The binder, a nanobody, covered a surface made largely of strands on a forkhead-associated protein from Gammaproteobacteria. Its CDR3 paired backbone to backbone with one strand near the target's N terminus and another near its C terminus, while CDR1, CDR2 and the framework met the surrounding side chains and loops.

Target sequence: MAYLRHLFNGETVTLYELGEAIKIGRHADSDIRIEDLTVSATHCRLAAQAGGWWLEDMQSTNGTLMNGERVTRVQLAPNDVFSVGTHAFEFLPQLPTEFDKTLKIKKSWIPGIYYTE

Starting nanobody: QVQLQESGGGLVQPGGSLRLSCAASGFTLGYNNMYWVRQAPEKGLEWVSTIIGGSSYTYYADSVKGRFTVSRDNAKNTLYLQMNSLKPEDAAQYYCAKEFSVISGLIILYRGQGTQVTVSS

Predicted complex (target, then binder):
């Protein structure tokens, strides 16, 4: 199972499990919603294709950047990092560790924080 | 390396107030979605409140709206829950929690040891 590591100011703030497709943007129906004006309403998406993961910019205002350069559509390699506004995401092909002292809560308990499928 | 230490629980009469504190280390509290979650012996797990990283947006369960206030002090790397007008049904072990991962249908939280709130007449 692949993940995105959300980075803010160089720190991991959360991990997102990748299903078949993930939308990143400011819009409320984004799978990863970023309430930051540097992020377009529909900024970029990731989709699984042919055993790999593809990142596609959705004509964002500030672009989806890798190594400081705008990308349109690219296949991600393990540990690739891309920028969405002032936020960054690292592609992880698998979860790095098991966790102790965890709780699981339903997204549906907190309407408006994450998109509910 | 991530550590959360809750404190401030105790015994209070109905209608009373308590302030819970949660000291965080190993991460920057203000960048992270932070949660208060409680568990009573016969009720299971219940989400109480969330404060969004990088913002001042807050969310509350209907059962605590208007009575509880979540806040943080980024300089002290500390999360708070002010609980007013306490009721017997608020009695529980209260956990401070940091968002760790988001998966299909679920949010995975890393929690502290918890602090006990008891409300007795």
């Amino acid at each position: 199972m692949a993940y995105l590591r959300h980075l803010f100011n160089g720190e991991t703030v959360t991990l997102y499990e990748l299903g078949e497709a993930i939308k990143i943007g400011r819009h409320a129906d984004s799978d990863i919603r970023i309430e930051d004006l540097t992020v377009s309403a529909t900024h970029c998406r990731l989709a699984a294709q042919a055993g790999g993961w593809w990142l596609e910019d959705m004509q964002s205002t500030n672009g989806t950047l890798m190594n400081g350069e705008r990308v349109t559509r690219v296949q991600l390699a393990p540990n690739d990092v891309f920028s969405v506004g002032t936020h960054a995401f690292e592609f992880l092909p698998q979860l790095p560790t098991e966790f102790d002292k965890t709780l699981k809560i339903k997204k549906s308990w907190i309407p408006g924080i994450y998109y509910t499928e | 390396q991530v550590q959360l230490q809750e404190s401030g629980g105790g015994l209070v009469q109905p209608g009373g107030s308590l302030r819970l504190s949660c000291a965080a280390s190993g991460f920057t509290l203000g960048y992270n979605n932070m949660y208060w979650v409680r568990q009573a012996p016969e009720k299971g797990l219940e989400w109480v409140s969330t404060i969004i990283g990088g913002s001042s947006y807050t969310y509350y369960a209907d059962s605590v709206k208007g009575r509880f206030t979540v806040s943080r002090d980024n300089a002290k790397n500390t999360l708070y829950l002010q609980m007013n007008s306490l009721k017997p049904e608020d009695a529980a072990q209260y956990y401070c929690a940091k968002e760790f991962s988001v998966i299909s249908g679920l949010i995975i939280l890393y929690r502290g040891q918890g602090t006990q709130v008891t409300v007795s007449s």

All structures and effects on binding described here came from prediction, not experiment. Each variant was built on the template, the best design up to that point. Numbering is sequential along each chain, not an antibody scheme, and residues are the binder's unless marked as the target's.

## Variant 1: E99L and L109S

Judged against the template, E99L with L109S greatly diminished predicted binding. In CDR3, E99 had hydrogen-bonded to target T14 and Y114, while L109 had paired with target L103 and packed against target I105. The variant could not be placed reliably, but leucine cannot make glutamate's hydrogen bonds and serine offers little hydrophobic surface, so either mutation could have been responsible.

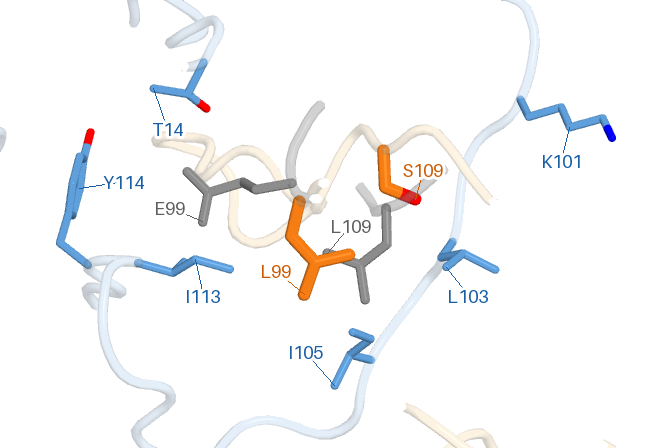
E99L and L109S near target T14, L103, I105 and Y114, with old side chains gray, new ones orange and target residues blue. Throughout, dashed lines are the polar contacts of just the one model drawn; the text counts only contacts that most of the models share.

## Variant 2: Y59A and L109M

With Y59A and L109M, the binder's predicted hold loosened sharply. Alanine removed a CDR2 ring that had rested on target I110 and G112, and methionine replaced the branched leucine beside target I105 with a more flexible chain. No dependable complex emerged, and the two effects could not be separated.

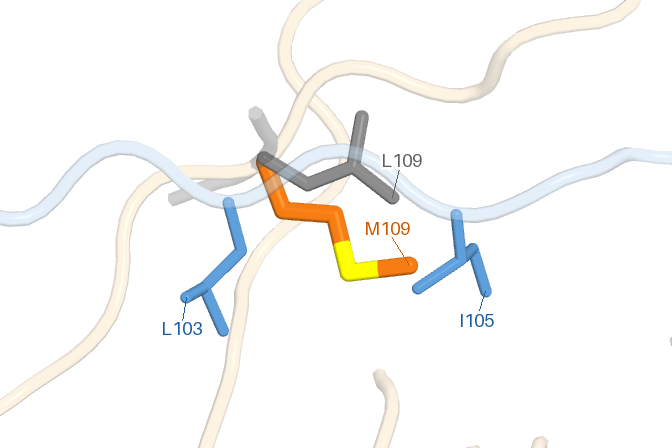
L109M beside target L103 and I105.

## Variant 3: S104R

Versus the template, S104R was predicted to be a much weaker binder. This CDR3 serine had only grazed target E17 and K107, so lost contacts did not explain the result, and the variant's placement was uncertain. Arginine may have been too bulky for the loop, or repelled by target K107.

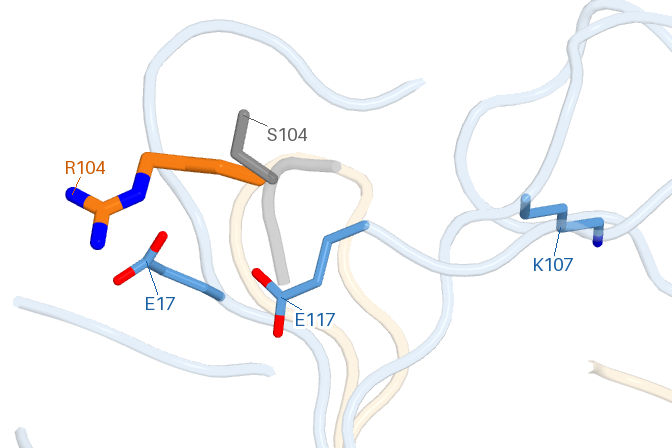
S104R with target E17, K107 and E117.

## Variant 4: Y31G and S104W

Y31G with S104W amounted to a large downgrade in modelled binding. In CDR1, Y31 had packed against target F8, N9 and E11 and hydrogen-bonded to that asparagine, work for which glycine has no side chain. Tryptophan again put bulk at 104, but without a trustworthy structure both explanations remained inferences.

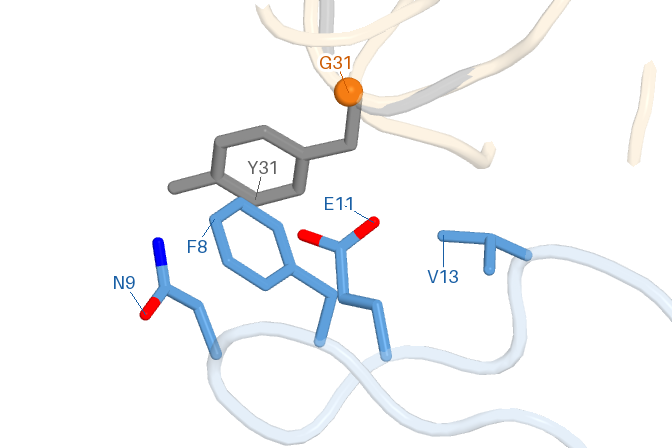
Y31G near target F8, N9, E11 and V13, with the variant laid onto the template's pose.

## Variant 5: N32H and I107L

The model had N32H with I107L weakening the interface severely. H32 in CDR1 still touched target V13 and added a hydrogen bond to target E11. L107 in CDR3 retained its contacts with target I105, K107 and Y114. The losses lay nearby: Y35 left target I105, Y59 left target I110, and I103 lost its hydrogen bond to target K107. Leucine's different branching may have disturbed this cluster, though histidine could also have contributed.

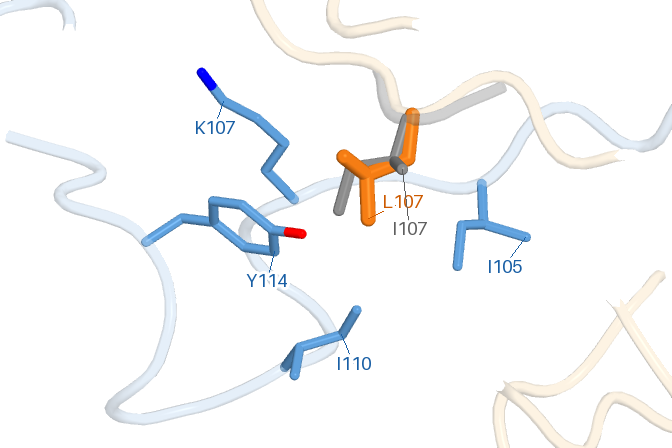
I107L among target I105, K107, I110 and Y114.

## Variant 6: Y35E and Y57L

Y35E with Y57L came out as a loss in computed affinity. Y35 in CDR1 had packed against target I105 and I110, whereas glutamate scarcely reached the latter and probably suited this hydrophobic patch poorly. In CDR2, leucine at 57 gave up the tyrosine's contact with target E35.

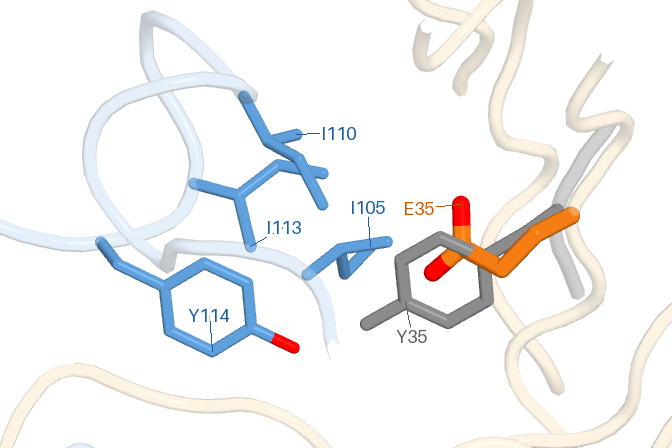
Y35E facing target I105, I110, I113 and Y114.

## Variant 7: F27N and L109Y

Compared with the template, F27N with L109Y gave far poorer predicted binding. F27 in CDR1 had only brushed target E11, though it may have supported its own loop, and tyrosine at 109 may have crowded target I105. No reliable arrangement was found. Serine, methionine and tyrosine at 109 had all fared badly, but always alongside another mutation.

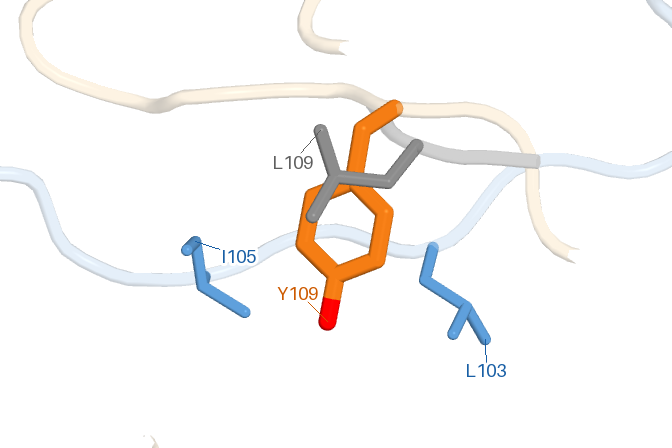
L109Y beside target L103 and I105.

## Variant 8: Y59D

With Y59D, the modelled hold was essentially unchanged, and the template stayed. Aspartate gave up the packing on target I110 and G112 and only skimmed target P111. The ring therefore seemed dispensable, which cast suspicion on L109M in variant 2.

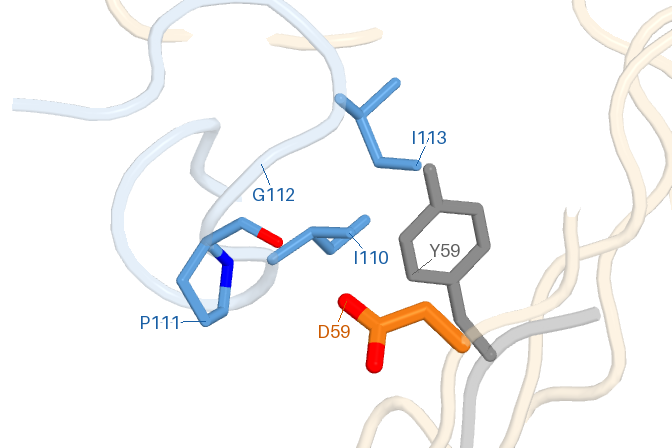
Y59D beside the target loop from I110 to I113.

## Variant 9: Y31N and S101G

Against the template, the Y31N and S101G variant was expected to be the weaker binder. N31 still touched target F8 but lost target N9 and E11, while glycine at 101 in CDR3 hardly reached target L15. Framework V37 and Y95 also came away from target L103. Shrinking either side chain could have accounted for the decline.

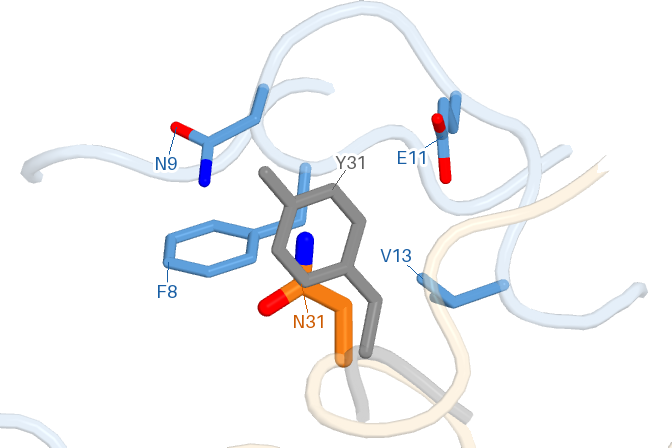
Y31N with target F8, N9, E11 and V13.

## Variant 10: G105N

G105N was about neutral for predicted binding and was not kept. The backbone hydrogen bond to target K107 survived, as suits a contact needing no particular side chain. Another hydrogen bond to that lysine simply passed from I103 to S104.

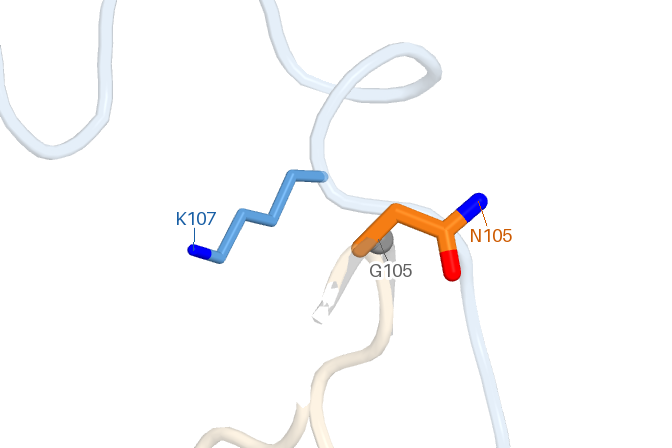
G105N beside target K107.

## Variant 11: F27R

In the model, F27R weakened the interface. Arginine packed against target E11, but T28 lost a hydrogen bond to that glutamate and Y31 lost its packing there. An apparently complementary charge thus seemed to displace better contacts.

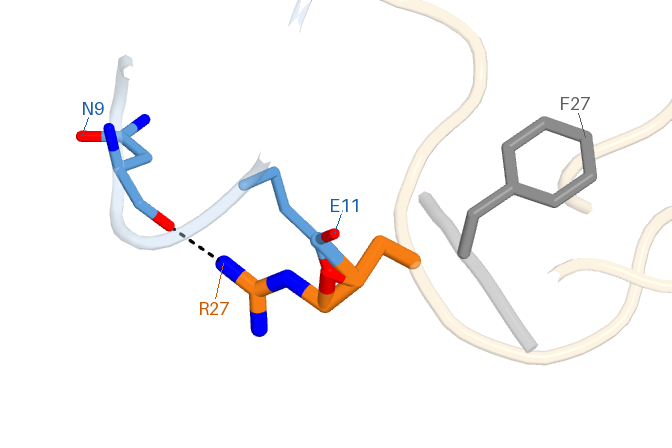
F27R near target N9 and E11.

## Variant 12: I52R and L106G

I52R with L106G registered a gain in computed affinity and became the template. In CDR2, I52 had packed against target I113, whereas arginine formed a salt bridge with target E35, despite the like charge of target R33 nearby. In CDR3, glycine gave up the packing on target K106, and neighbouring G105 lost its backbone bond to target K107. The salt bridge was a plausible benefit, but neither mutation was tested alone.

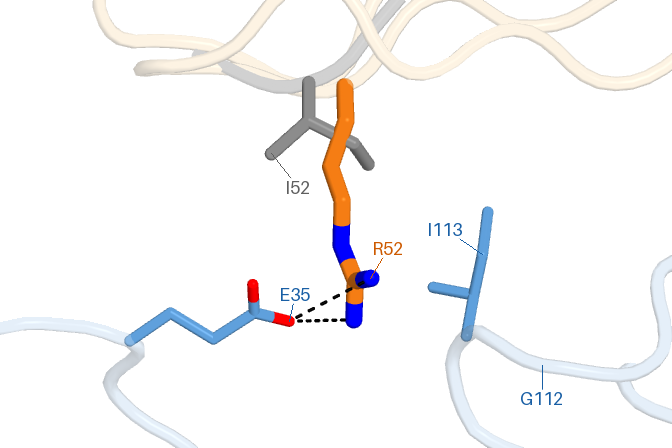
I52R with target E35, G112 and I113.

## Variant 13: S101L

Judged against the new template, S101L greatly improved predicted binding and was carried forward. Serine had packed only on target L15, whereas leucine reached target Y3, L15, Y16 and L95. Although F100 lost its contact with target L95, filling this hydrophobic patch probably more than repaid it. That reading also fitted the decline when glycine occupied 101 in variant 9.

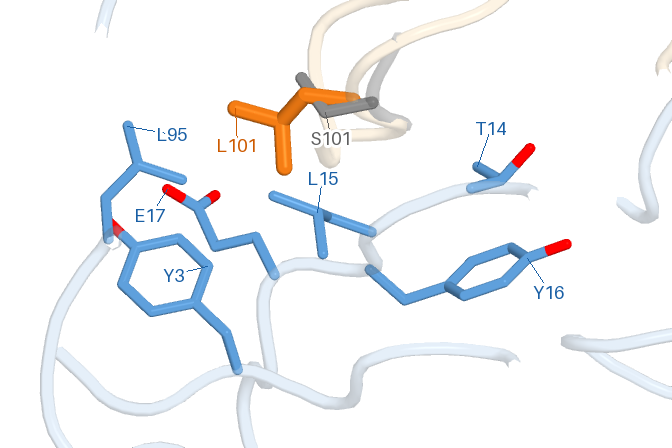
S101L among target Y3, L15, Y16 and L95.

## Variant 14: R52Y and Y110I

With R52Y and Y110I, the predicted hold stayed about the same, and neither was adopted. Tyrosine at 52 exchanged the salt bridge for packing on target Y114 and a hydrogen bond to its backbone, while still touching target I113. Isoleucine at 110 preserved the contact with target F99. The salt bridge appeared replaceable, at least in this combination.

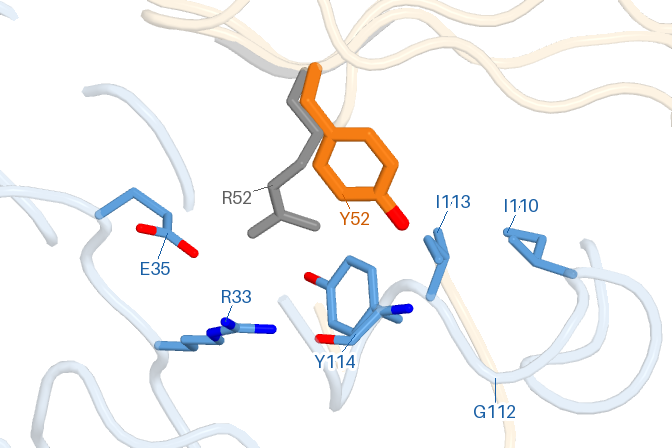
R52Y near target R33, E35, I113 and Y114.

## Variant 15: N33T

According to the model, N33T left the interface about as strong, so the template stood. This CDR1 asparagine had lightly touched target I113 and Y114, and threonine made no consistent contact, suggesting that little depended on it.

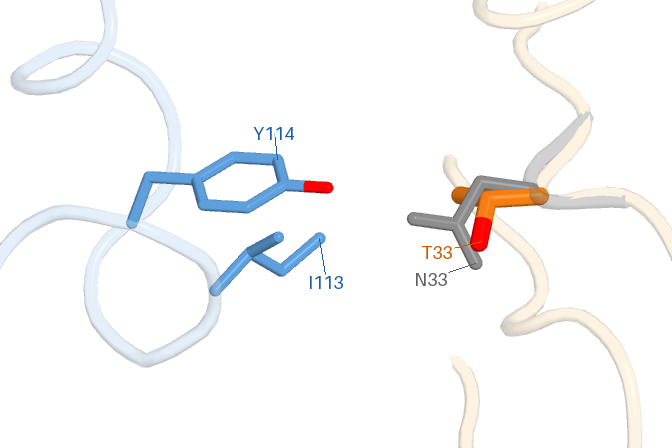
N33T near target I113 and Y114.

## Variant 16: F100I and Y110Q

F100I with Y110Q brought a gain in predicted affinity, and both joined the template. I100 kept the backbone pairing with target L15 but shifted its packing from that leucine to target F99. Q110 left target F99 and hydrogen-bonded to the backbone of target D100. The two may have divided the work better, even though V37 and Y95 lost contact with target L103.

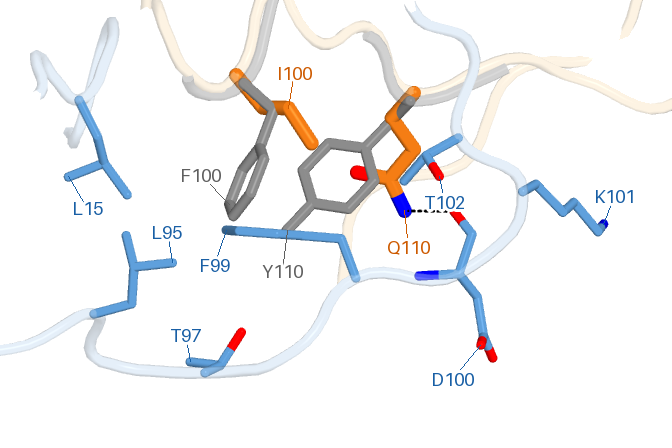
F100I and Y110Q with target L15, F99, D100 and K101.

## Variant 17: E99W and I100L

Versus the template, the E99W and I100L variant was predicted to bind far more weakly. Tryptophan packed on target V13, T14 and Y114 but lost glutamate's hydrogen bonds to the latter two, and Y59 came away from target I110 and G112. L100 kept isoleucine's contacts and added a backbone hydrogen bond to target T14. Losing E99 was thus the likelier cause, consistent with variant 1, though never isolated.

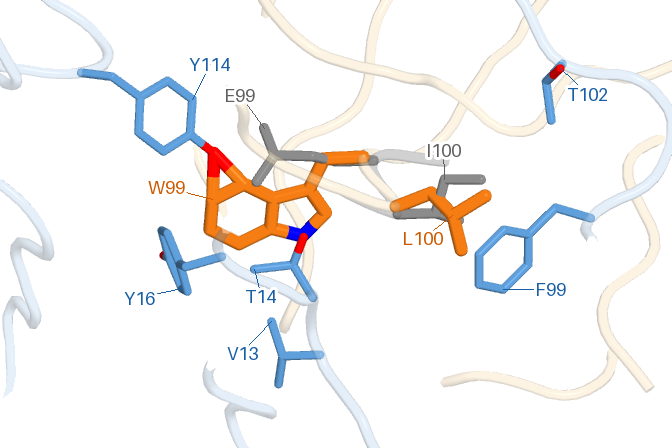
E99W and I100L with target V13, T14, F99 and Y114.

## The resulting design

The best design was variant 16, carrying I52R, F100I, S101L, L106G and Y110Q. It was predicted to bind far better than the start, with a confidently modelled interface.

Final nanobody: QVQLQESGGGLVQPGGSLRLSCAASGFTLGYNNMYWVRQAPEKGLEWVSTIRGGSSYTYYADSVKGRFTVSRDNAKNTLYLQMNSLKPEDAAQYYCAKEILVISGGIILQRGQGTQVTVSS

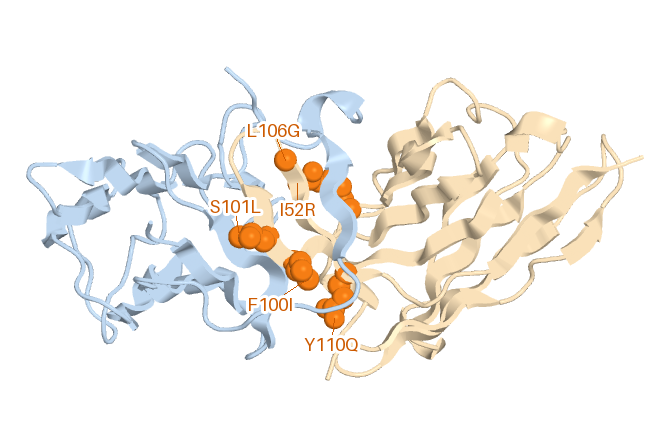
The final complex, with the target pale blue, the binder pale orange and side chains that differ from the start as orange spheres.

## What the target wants

The predictions favored a CDR3 paired with both target strands: residues 100 and 102 with target L15 and E17, and residues 107, 109 and 111 with target I105, L103 and K101. On that frame, the clearest preference was a hydrophobic leucine at 101, against target Y3, L15 and L95.

Paired mutations gave less direct support to a hydrogen-bonding glutamate at 99, isoleucine at 107 and leucine at 109 against target I105, and tyrosines at 31 and 35. Isoleucine at 100 was favored together with polar glutamine at 110, as was arginine at 52 with glycine at 106, although tyrosine also seemed acceptable at 52. Positions 33, 59 and 105 each tolerated a substitution.

The predictions argued against arginine at 27 and bulk at 104, although both positions had scarcely met the target. More tentatively, they disfavored a charge at 35, a small residue at 31 and a hydrophobic one at 99.